# Shaping a nanobody against an actinomycete acyltransferase

The target, an acyltransferase from Actinomycetes: MRLAQFIDLVDQDRYMAVVCRILSRAGVTVAGCPLWISPYVKWDIAYPGVITVGDRCVVSHDVVLLTHDFSLDRVAELKFGRSDREVVFRGPITIGDYAFIGQRAIVLPGVSIGPGSIVGAGSVVTRDVPAGILVAGNPARRISTTDEFWERRHERFVWQDRGTSRSSRGRYRLAQDGGDD

The starting binder, a 124-residue nanobody: QVQLVESGGGLVQAGDSLRVSCAGSGFTFRIYIMGWFRQAPGKEREFVASISSSGSTDYADSVRGRFTISRDNAESMMYLQMNSLKPEDTAVYYCAAGGAGSSLRLPLSLIVYWGQGTQVTVSS

In silico complex, binder last:
Amino acid sequence: MRLAQFIDLVDQDRYMAVVCRILSRAGVTVAGCPLWISPYVKWDIAYPGVITVGDRCVVSHDVVLLTHDFSLDRVAELKFGRSDREVVFRGPITIGDYAFIGQRAIVLPGVSIGPGSIVGAGSVVTRDVPAGILVAGNPARRISTTDEFWERRHERFVWQDRGTSRSSRGRYRLAQDGGDD
Amino acid sequence: QVQLVESGGGLVQAGDSLRVSCAGSGFTFRIYIMGWFRQAPGKEREFVASISSSGSTDYADSVRGRFTISRDNAESMMYLQMNSLKPEDTAVYYCAAGGAGSSLRLPLSLIVYWGQGTQVTVSS
């Protein structure tokens, strides 16, 4: 992912092509064309095919996708004594088509993120997220459907041309003309 | 407003066929796993059939081979063709939308929207 960071500064379509190739070679199943995947996502790939990313999904900065859990090994040692063996849970993650995973969210092993769902920034997702549901919090819980969220909040959002930079470069240029679309 | 509206229920005789329909509105139909559930008087609601956005299907064993689920994403419609009906199929049939991951059995905890139901009565 480090090499892809330079490409992101120049051409986002080429960036996504490189990212998807790198993820596929790393064992991620890329099902279609993700809309955008941050170069700063932490990928915990326990085995090839353990993580699937869907078509037109977004995975934001600093998202952590976990597919191992060793936590019960400490409990096993308390219950059964010291051992040369350890306990672990390995579980797959699926990110559905059109899903949006907010910045700094953590997804636990075995979780499926339903198509068209939204994971709020900073959430810890411990259970499957149904299609078209907004979840947030730690642990993440249902807030609403995404349809209800659209009805409640869409007027706070603005329309812009696709491909407009999310970087500070875009911010620096807005001050020269008063148009907000 | 989100709506799932079933239609096509009625009274039929054992061995007959019946087709029930579900119309979705107010939401993005095509992203959901769609399904049929049924509930007989005094019994719990049970899974009947499901269909993914891409057309993959699953059926309860009690209806496999007799019932066919289908969907039309462009018209936001789902259908259940019920052949060789038995008195045991008598129930209120509910349209449902939900899902996560790859499981087509569509557990109740992953249902987001329910319809109001349509009665199917099969007389002997």

The site is mostly loop, including the target's Y98, P115 and the stretch from D128 to G132. Beside these lie strand residues S112, I133 and T145, and helical D147. Numbering runs sequentially along each chain, without an antibody scheme.

In the binder's CDR1, I31 rests on target P115 and Y32 on target A131. In CDR3, G99 makes a backbone-to-backbone hydrogen bond with A131, while A100, L110 and V112 pack against the target's S112, P130 and I133, respectively. Binder Y113 lies against target T145 and hydrogen-bonds to D147.

All structures and binding effects here are computed, and none is an experimental measurement. Each step makes replacements in the binder's best version so far, the working design, and is judged against it.

## 1. F27R and A100L

F27R with A100L gives a predicted loss. Binder F27 only grazes target D147, and A100 sits against target S112. Arginine might seem a natural partner for aspartate, but the variant cannot be placed with confidence, so its contacts are unknown. Leucine may be too bulky where alanine fits.

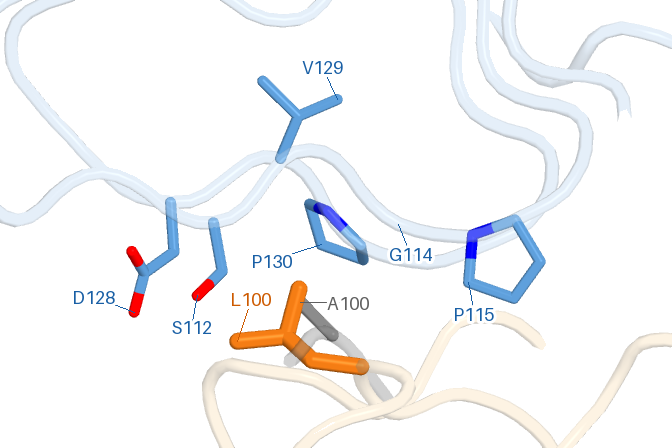
A100L near target S112, P115 and P130, with the old side chain gray, the new one orange and target residues blue. Here and below, any dashes link polar atoms that lie close in one sampled model; the text follows the consensus of the predictions, so the two can differ.

## 2. I31L and A100G

I31L with A100G is computed to make essentially no difference. Leucine keeps the contact with target P115 and adds G116. Glycine gives up alanine's packing on target S112 and only brushes that area. The two effects may cancel, or both may be small. The starting sequence remains the working design.

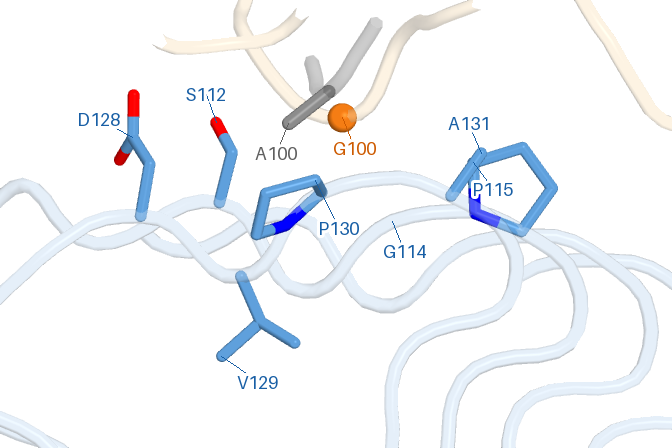
A100G beside target S112, P115, V129 and A131.

## 3. F27L and V112K

The pair F27L and V112K is disfavored by the calculation. Binder V112 offers target I133 a compact, nonpolar partner, whereas lysine is long and charged. Leucine also removes the ring near target D147. No reliable pose emerges, and either replacement could be responsible.

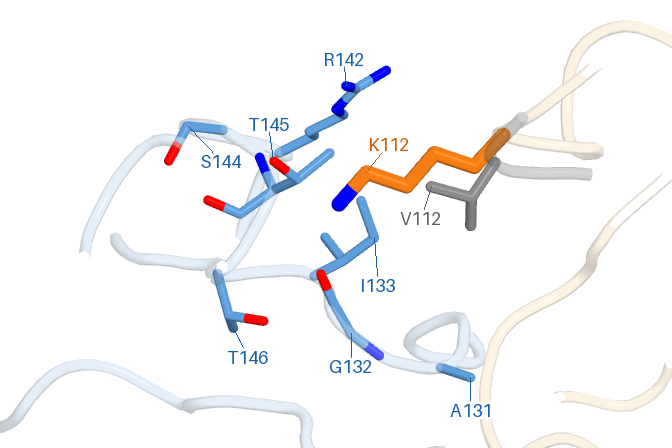
V112K laid onto the earlier design's pose, near target A131, I133 and T145.

## 4. G101I and V112I

With G101I and V112I, the nanobody is expected to be a weaker binder. Its G101 lies just within reach of target S112, and its V112 meets target I133. Both replacements add bulk, and the first also restricts a flexible backbone. Crowding is plausible, though the model offers no dependable complex to check.

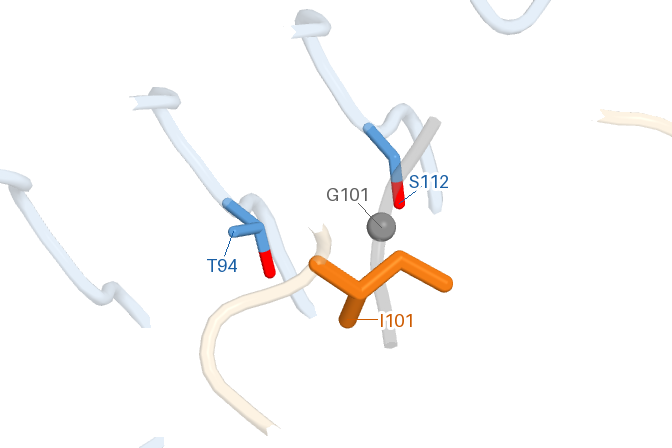
G101I with target T94 and S112.

## 5. A100K and Y113F

Combining A100K and Y113F is computed to be unfavorable. Phenylalanine retains the ring that meets target T145 but lacks the hydroxyl that bonds to D147. Lysine puts a long, charged chain where a methyl group meets target S112. Either could hurt, and the resulting arrangement is uncertain.

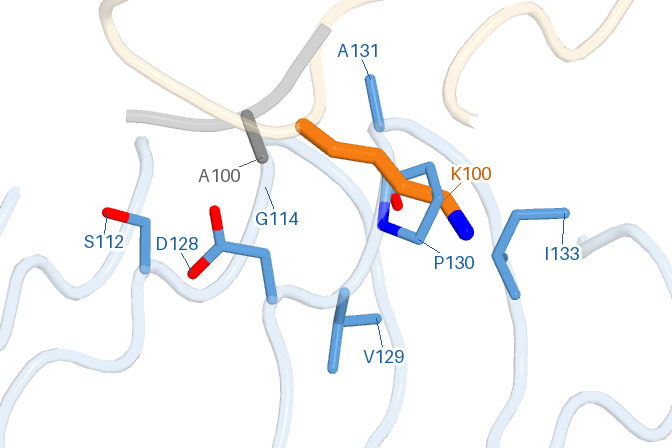
A100K superimposed on the earlier design's pose, near target S112, D128 and P130.

## 6. G101L and L110F

G101L plus L110F brings a predicted loss, without a trustworthy pose. Binder L110 packs on target P130, and a rigid aromatic ring may fit there less well. As in step 4, the glycine near target S112 also acquires a side chain, a possible shared cause.

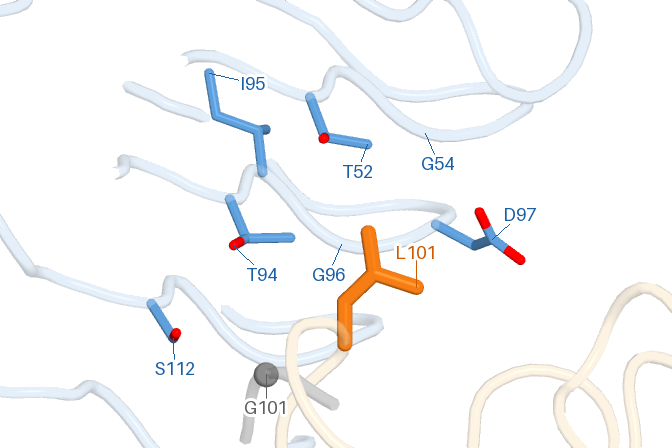
G101L near target T94, D97 and S112.

## 7. I31M and G101Q

The calculation disfavors I31M with G101Q and leaves the binding position unresolved. Methionine could in principle preserve the nonpolar contact with target P115. Glutamine, though polar, fares like the greasy residues tried at binder position 101. That suggests a need for glycine's size or flexibility, although each test includes another replacement.

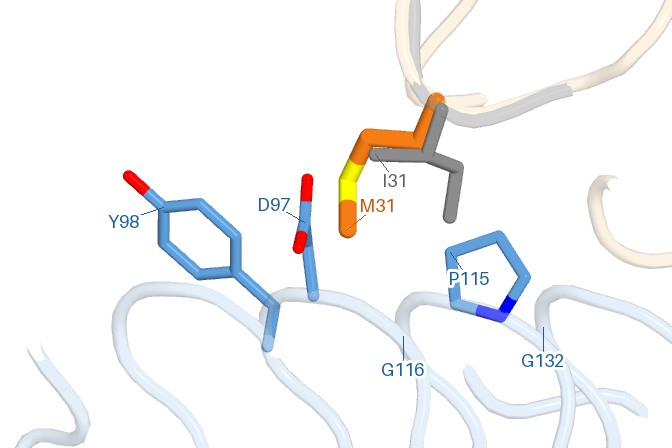
I31M overlaid on the earlier design's pose, near target Y98, P115 and G116.

## 8. A100G and L110M

A100G together with L110M yields a predicted gain. Binder G100 now hydrogen-bonds through its backbone to target S112, in place of alanine's packing. M110 keeps the contact with target P130 and extends to D128.

Losing the methyl may let the backbone approach, while flexible methionine follows the surface. A100G makes no such bond in step 2, however, so its effect seems to depend on context, and the credit belongs to the pair. Both enter the working design.

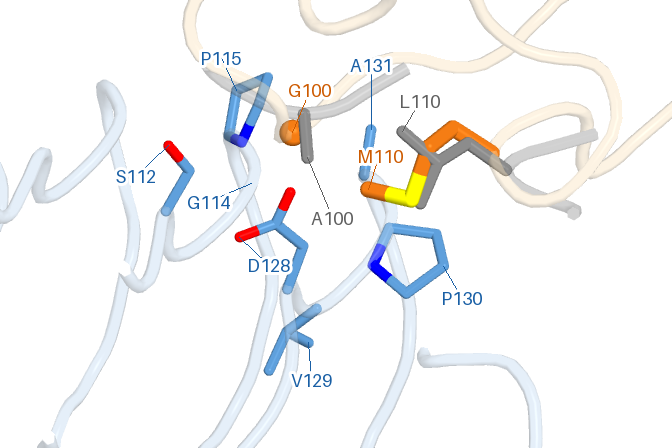
A100G and L110M alongside target S112, D128 and P130.

## 9. Y32T and G99L

Y32T with G99L produces a large predicted loss. Both original residues engage target A131, the tyrosine by packing and the glycine by a backbone hydrogen bond. Threonine offers much less surface, and leucine may obstruct the close backbone approach. The model cannot settle on a complex.

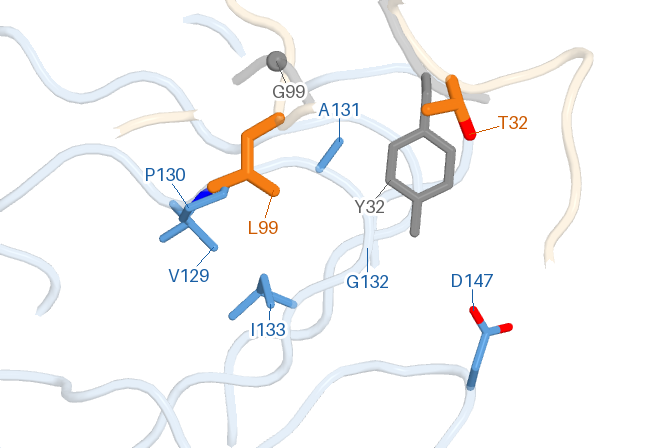
Y32T and G99L laid onto the earlier design's pose, around target P130, A131 and G132.

## 10. Y32L and G99S

Y32L and G99S together are strongly disfavored, again with no reliable placement. These are gentler replacements, since leucine keeps a sizable nonpolar surface and serine is small. The contact with target A131 appears to need the tyrosine, the glycine or both.

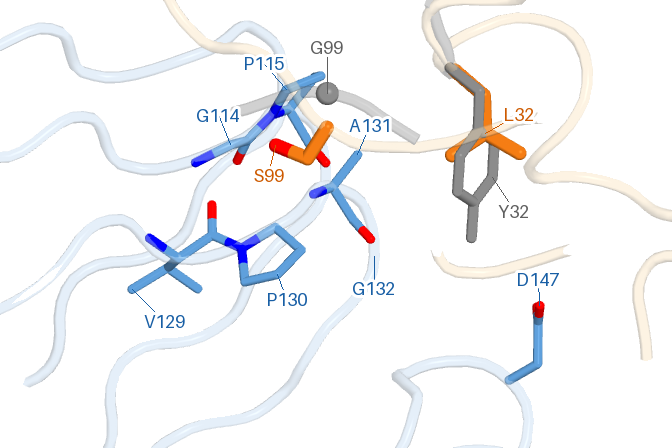
Y32L and G99S superimposed on the earlier design's pose, near target P115, P130 and A131.

## 11. Y113H

Y113H alone is expected to give a weaker binder. In the working design, the tyrosine hydrogen-bonds to target D147. Histidine can also donate a hydrogen bond, but it is shorter and may not span the gap. The variant's pose is too uncertain to confirm this, but the loss belongs to this one replacement.

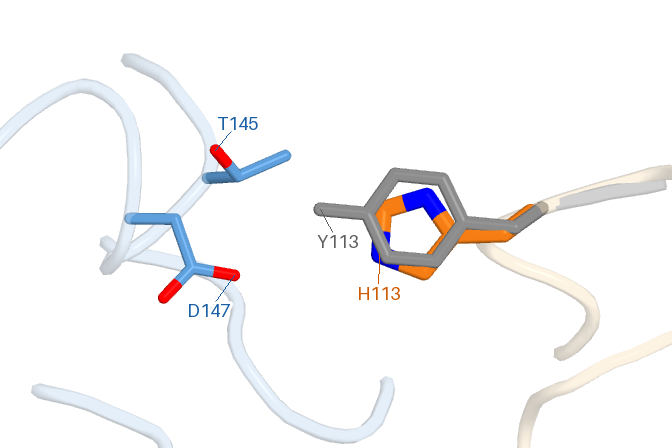
Y113H next to target T145 and D147.

## 12. G99S and G100D

G99S with G100D is computed to be highly unfavorable. The two binder glycines make backbone hydrogen bonds to target A131 and S112, respectively. Side chains could crowd this approach or alter the loop's shape, and aspartate adds a charge that is costly to bury. These remain inferences, as no convincing pose is found.

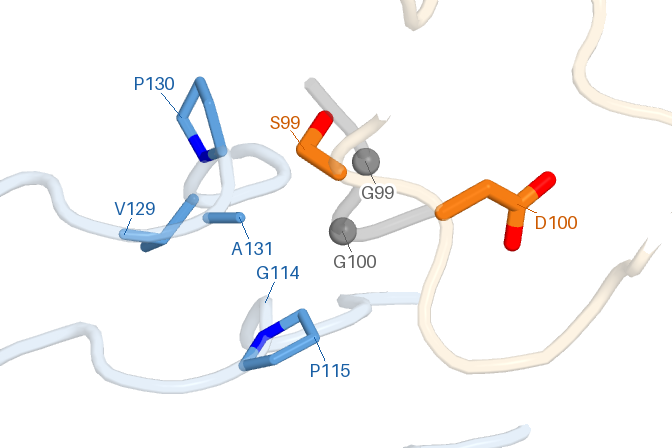
G99S and G100D near target P115, V129 and A131.

## 13. Y32M and G100T

For Y32M with G100T, the result is a predicted loss and an ill-defined complex. Methionine removes the ring against target A131, and threonine places a branched side chain where the backbone bonds to target S112. The result fits the pattern at binder position 100, where every residue larger than alanine accompanies a loss.

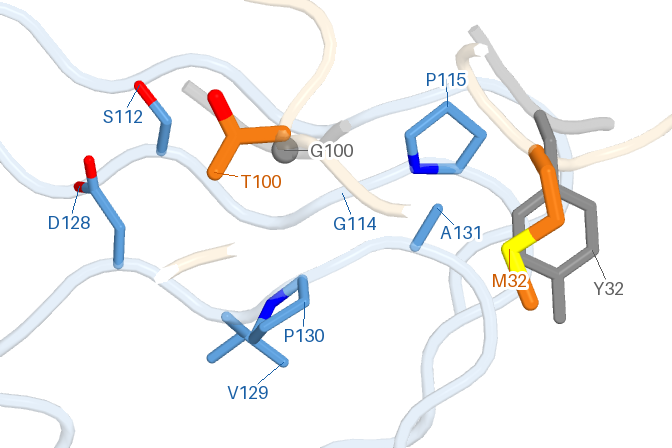
Y32M and G100T near target S112, P130 and A131.

## 14. V112T

V112T gives a large predicted gain. Threonine has nearly valine's shape, with a hydroxyl in place of one methyl. It still packs on target I133 and adds a hydrogen bond to the backbone of target A131. Elsewhere, binder framework residue V2 comes to rest against target D147.

The likely benefit is a new polar bond with no added bulk, something neither lysine nor isoleucine offers. This single replacement joins the working design.

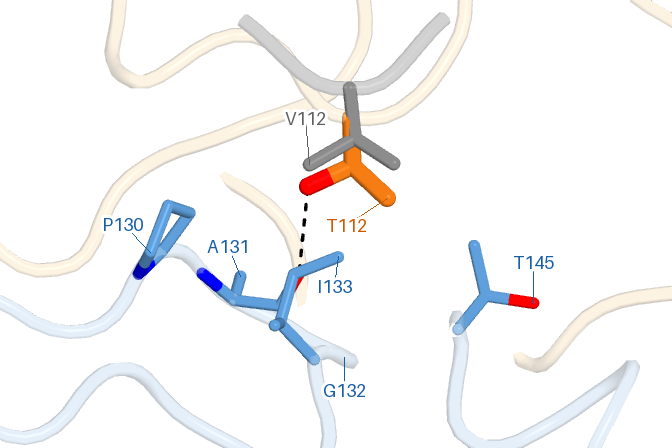
V112T beside target A131, G132 and I133.

## 15. R30W and I31L

R30W with I31L is favored by the calculation. Binder R30 makes only glancing contact with target Y98, whereas tryptophan packs against it, as suits two aromatic side chains. L31 maintains the contact with target P115. The new packing is a plausible explanation, but neither replacement is tested alone. Both are carried forward.

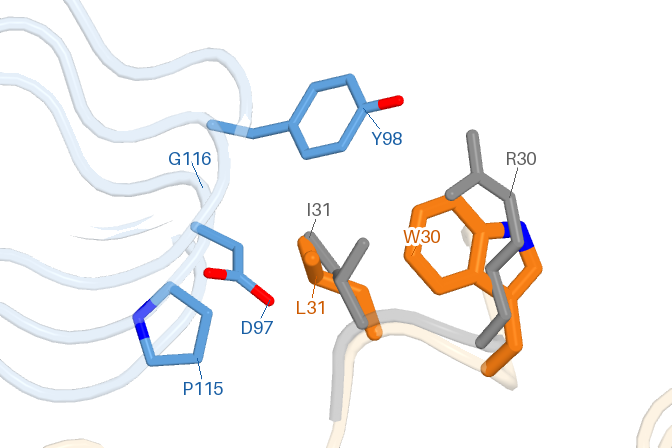
R30W and I31L with target Y98, P115 and G116.

## 16. F27R and Y113N

F27R combined with Y113N is expected to make a much weaker binder. Asparagine lacks both the ring that packs on target T145 and the reach that lets tyrosine bond to D147. Arginine near that aspartate brings no evident rescue, and the model cannot position the variant reliably. The working design stays unchanged.

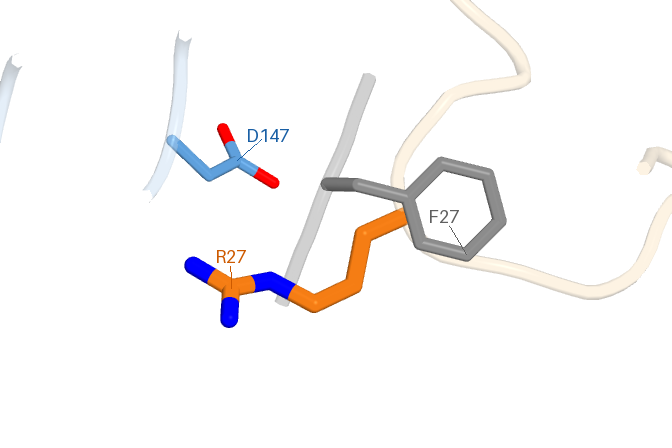
F27R near target D147.

## What this target wants

The best design overall comes from step 15 and carries R30W, I31L, A100G, L110M and V112T. It is predicted to be a much stronger binder than the start, with a confidently modelled interface.

Its sequence: QVQLVESGGGLVQAGDSLRVSCAGSGFTFWLYIMGWFRQAPGKEREFVASISSSGSTDYADSVRGRFTISRDNAESMMYLQMNSLKPEDTAVYYCAAGGGGSSLRLPLSMITYWGQGTQVTVSS

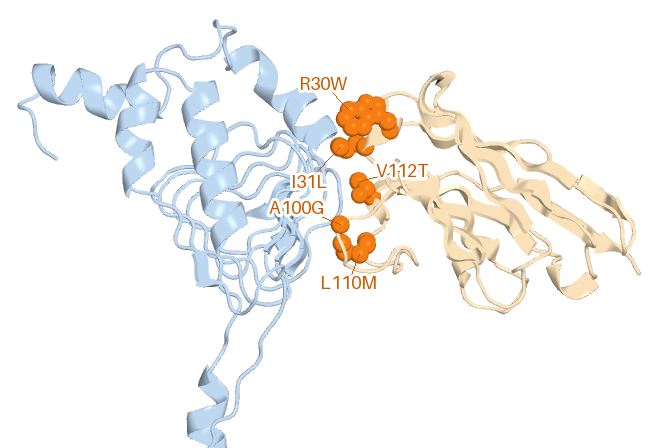
The final complex, with the target pale blue, the binder pale orange and side chains that differ from the start as orange spheres.

The predictions favor a CDR3 that brings its backbone close to the target, with binder G99 bonding to target A131 and G100 to target S112. At binder position 112 they favor threonine, which packs on target I133 while bonding to the A131 backbone. This is the clearest gain from a single replacement. Binder position 113 does best with tyrosine, whose ring and hydroxyl serve target T145 and D147.

Around that core, the favored design uses aromatic and nonpolar packing: binder W30 on target Y98, L31 on P115, Y32 on A131, and flexible M110 across D128 and P130.

The calculations argue against side chains at binder positions 99 and 101, anything larger than alanine at 100, extra bulk at 112, and replacing F27, Y32 or Y113. Apart from Y113H, these warnings rest on paired replacements, so they are less certain for any one position.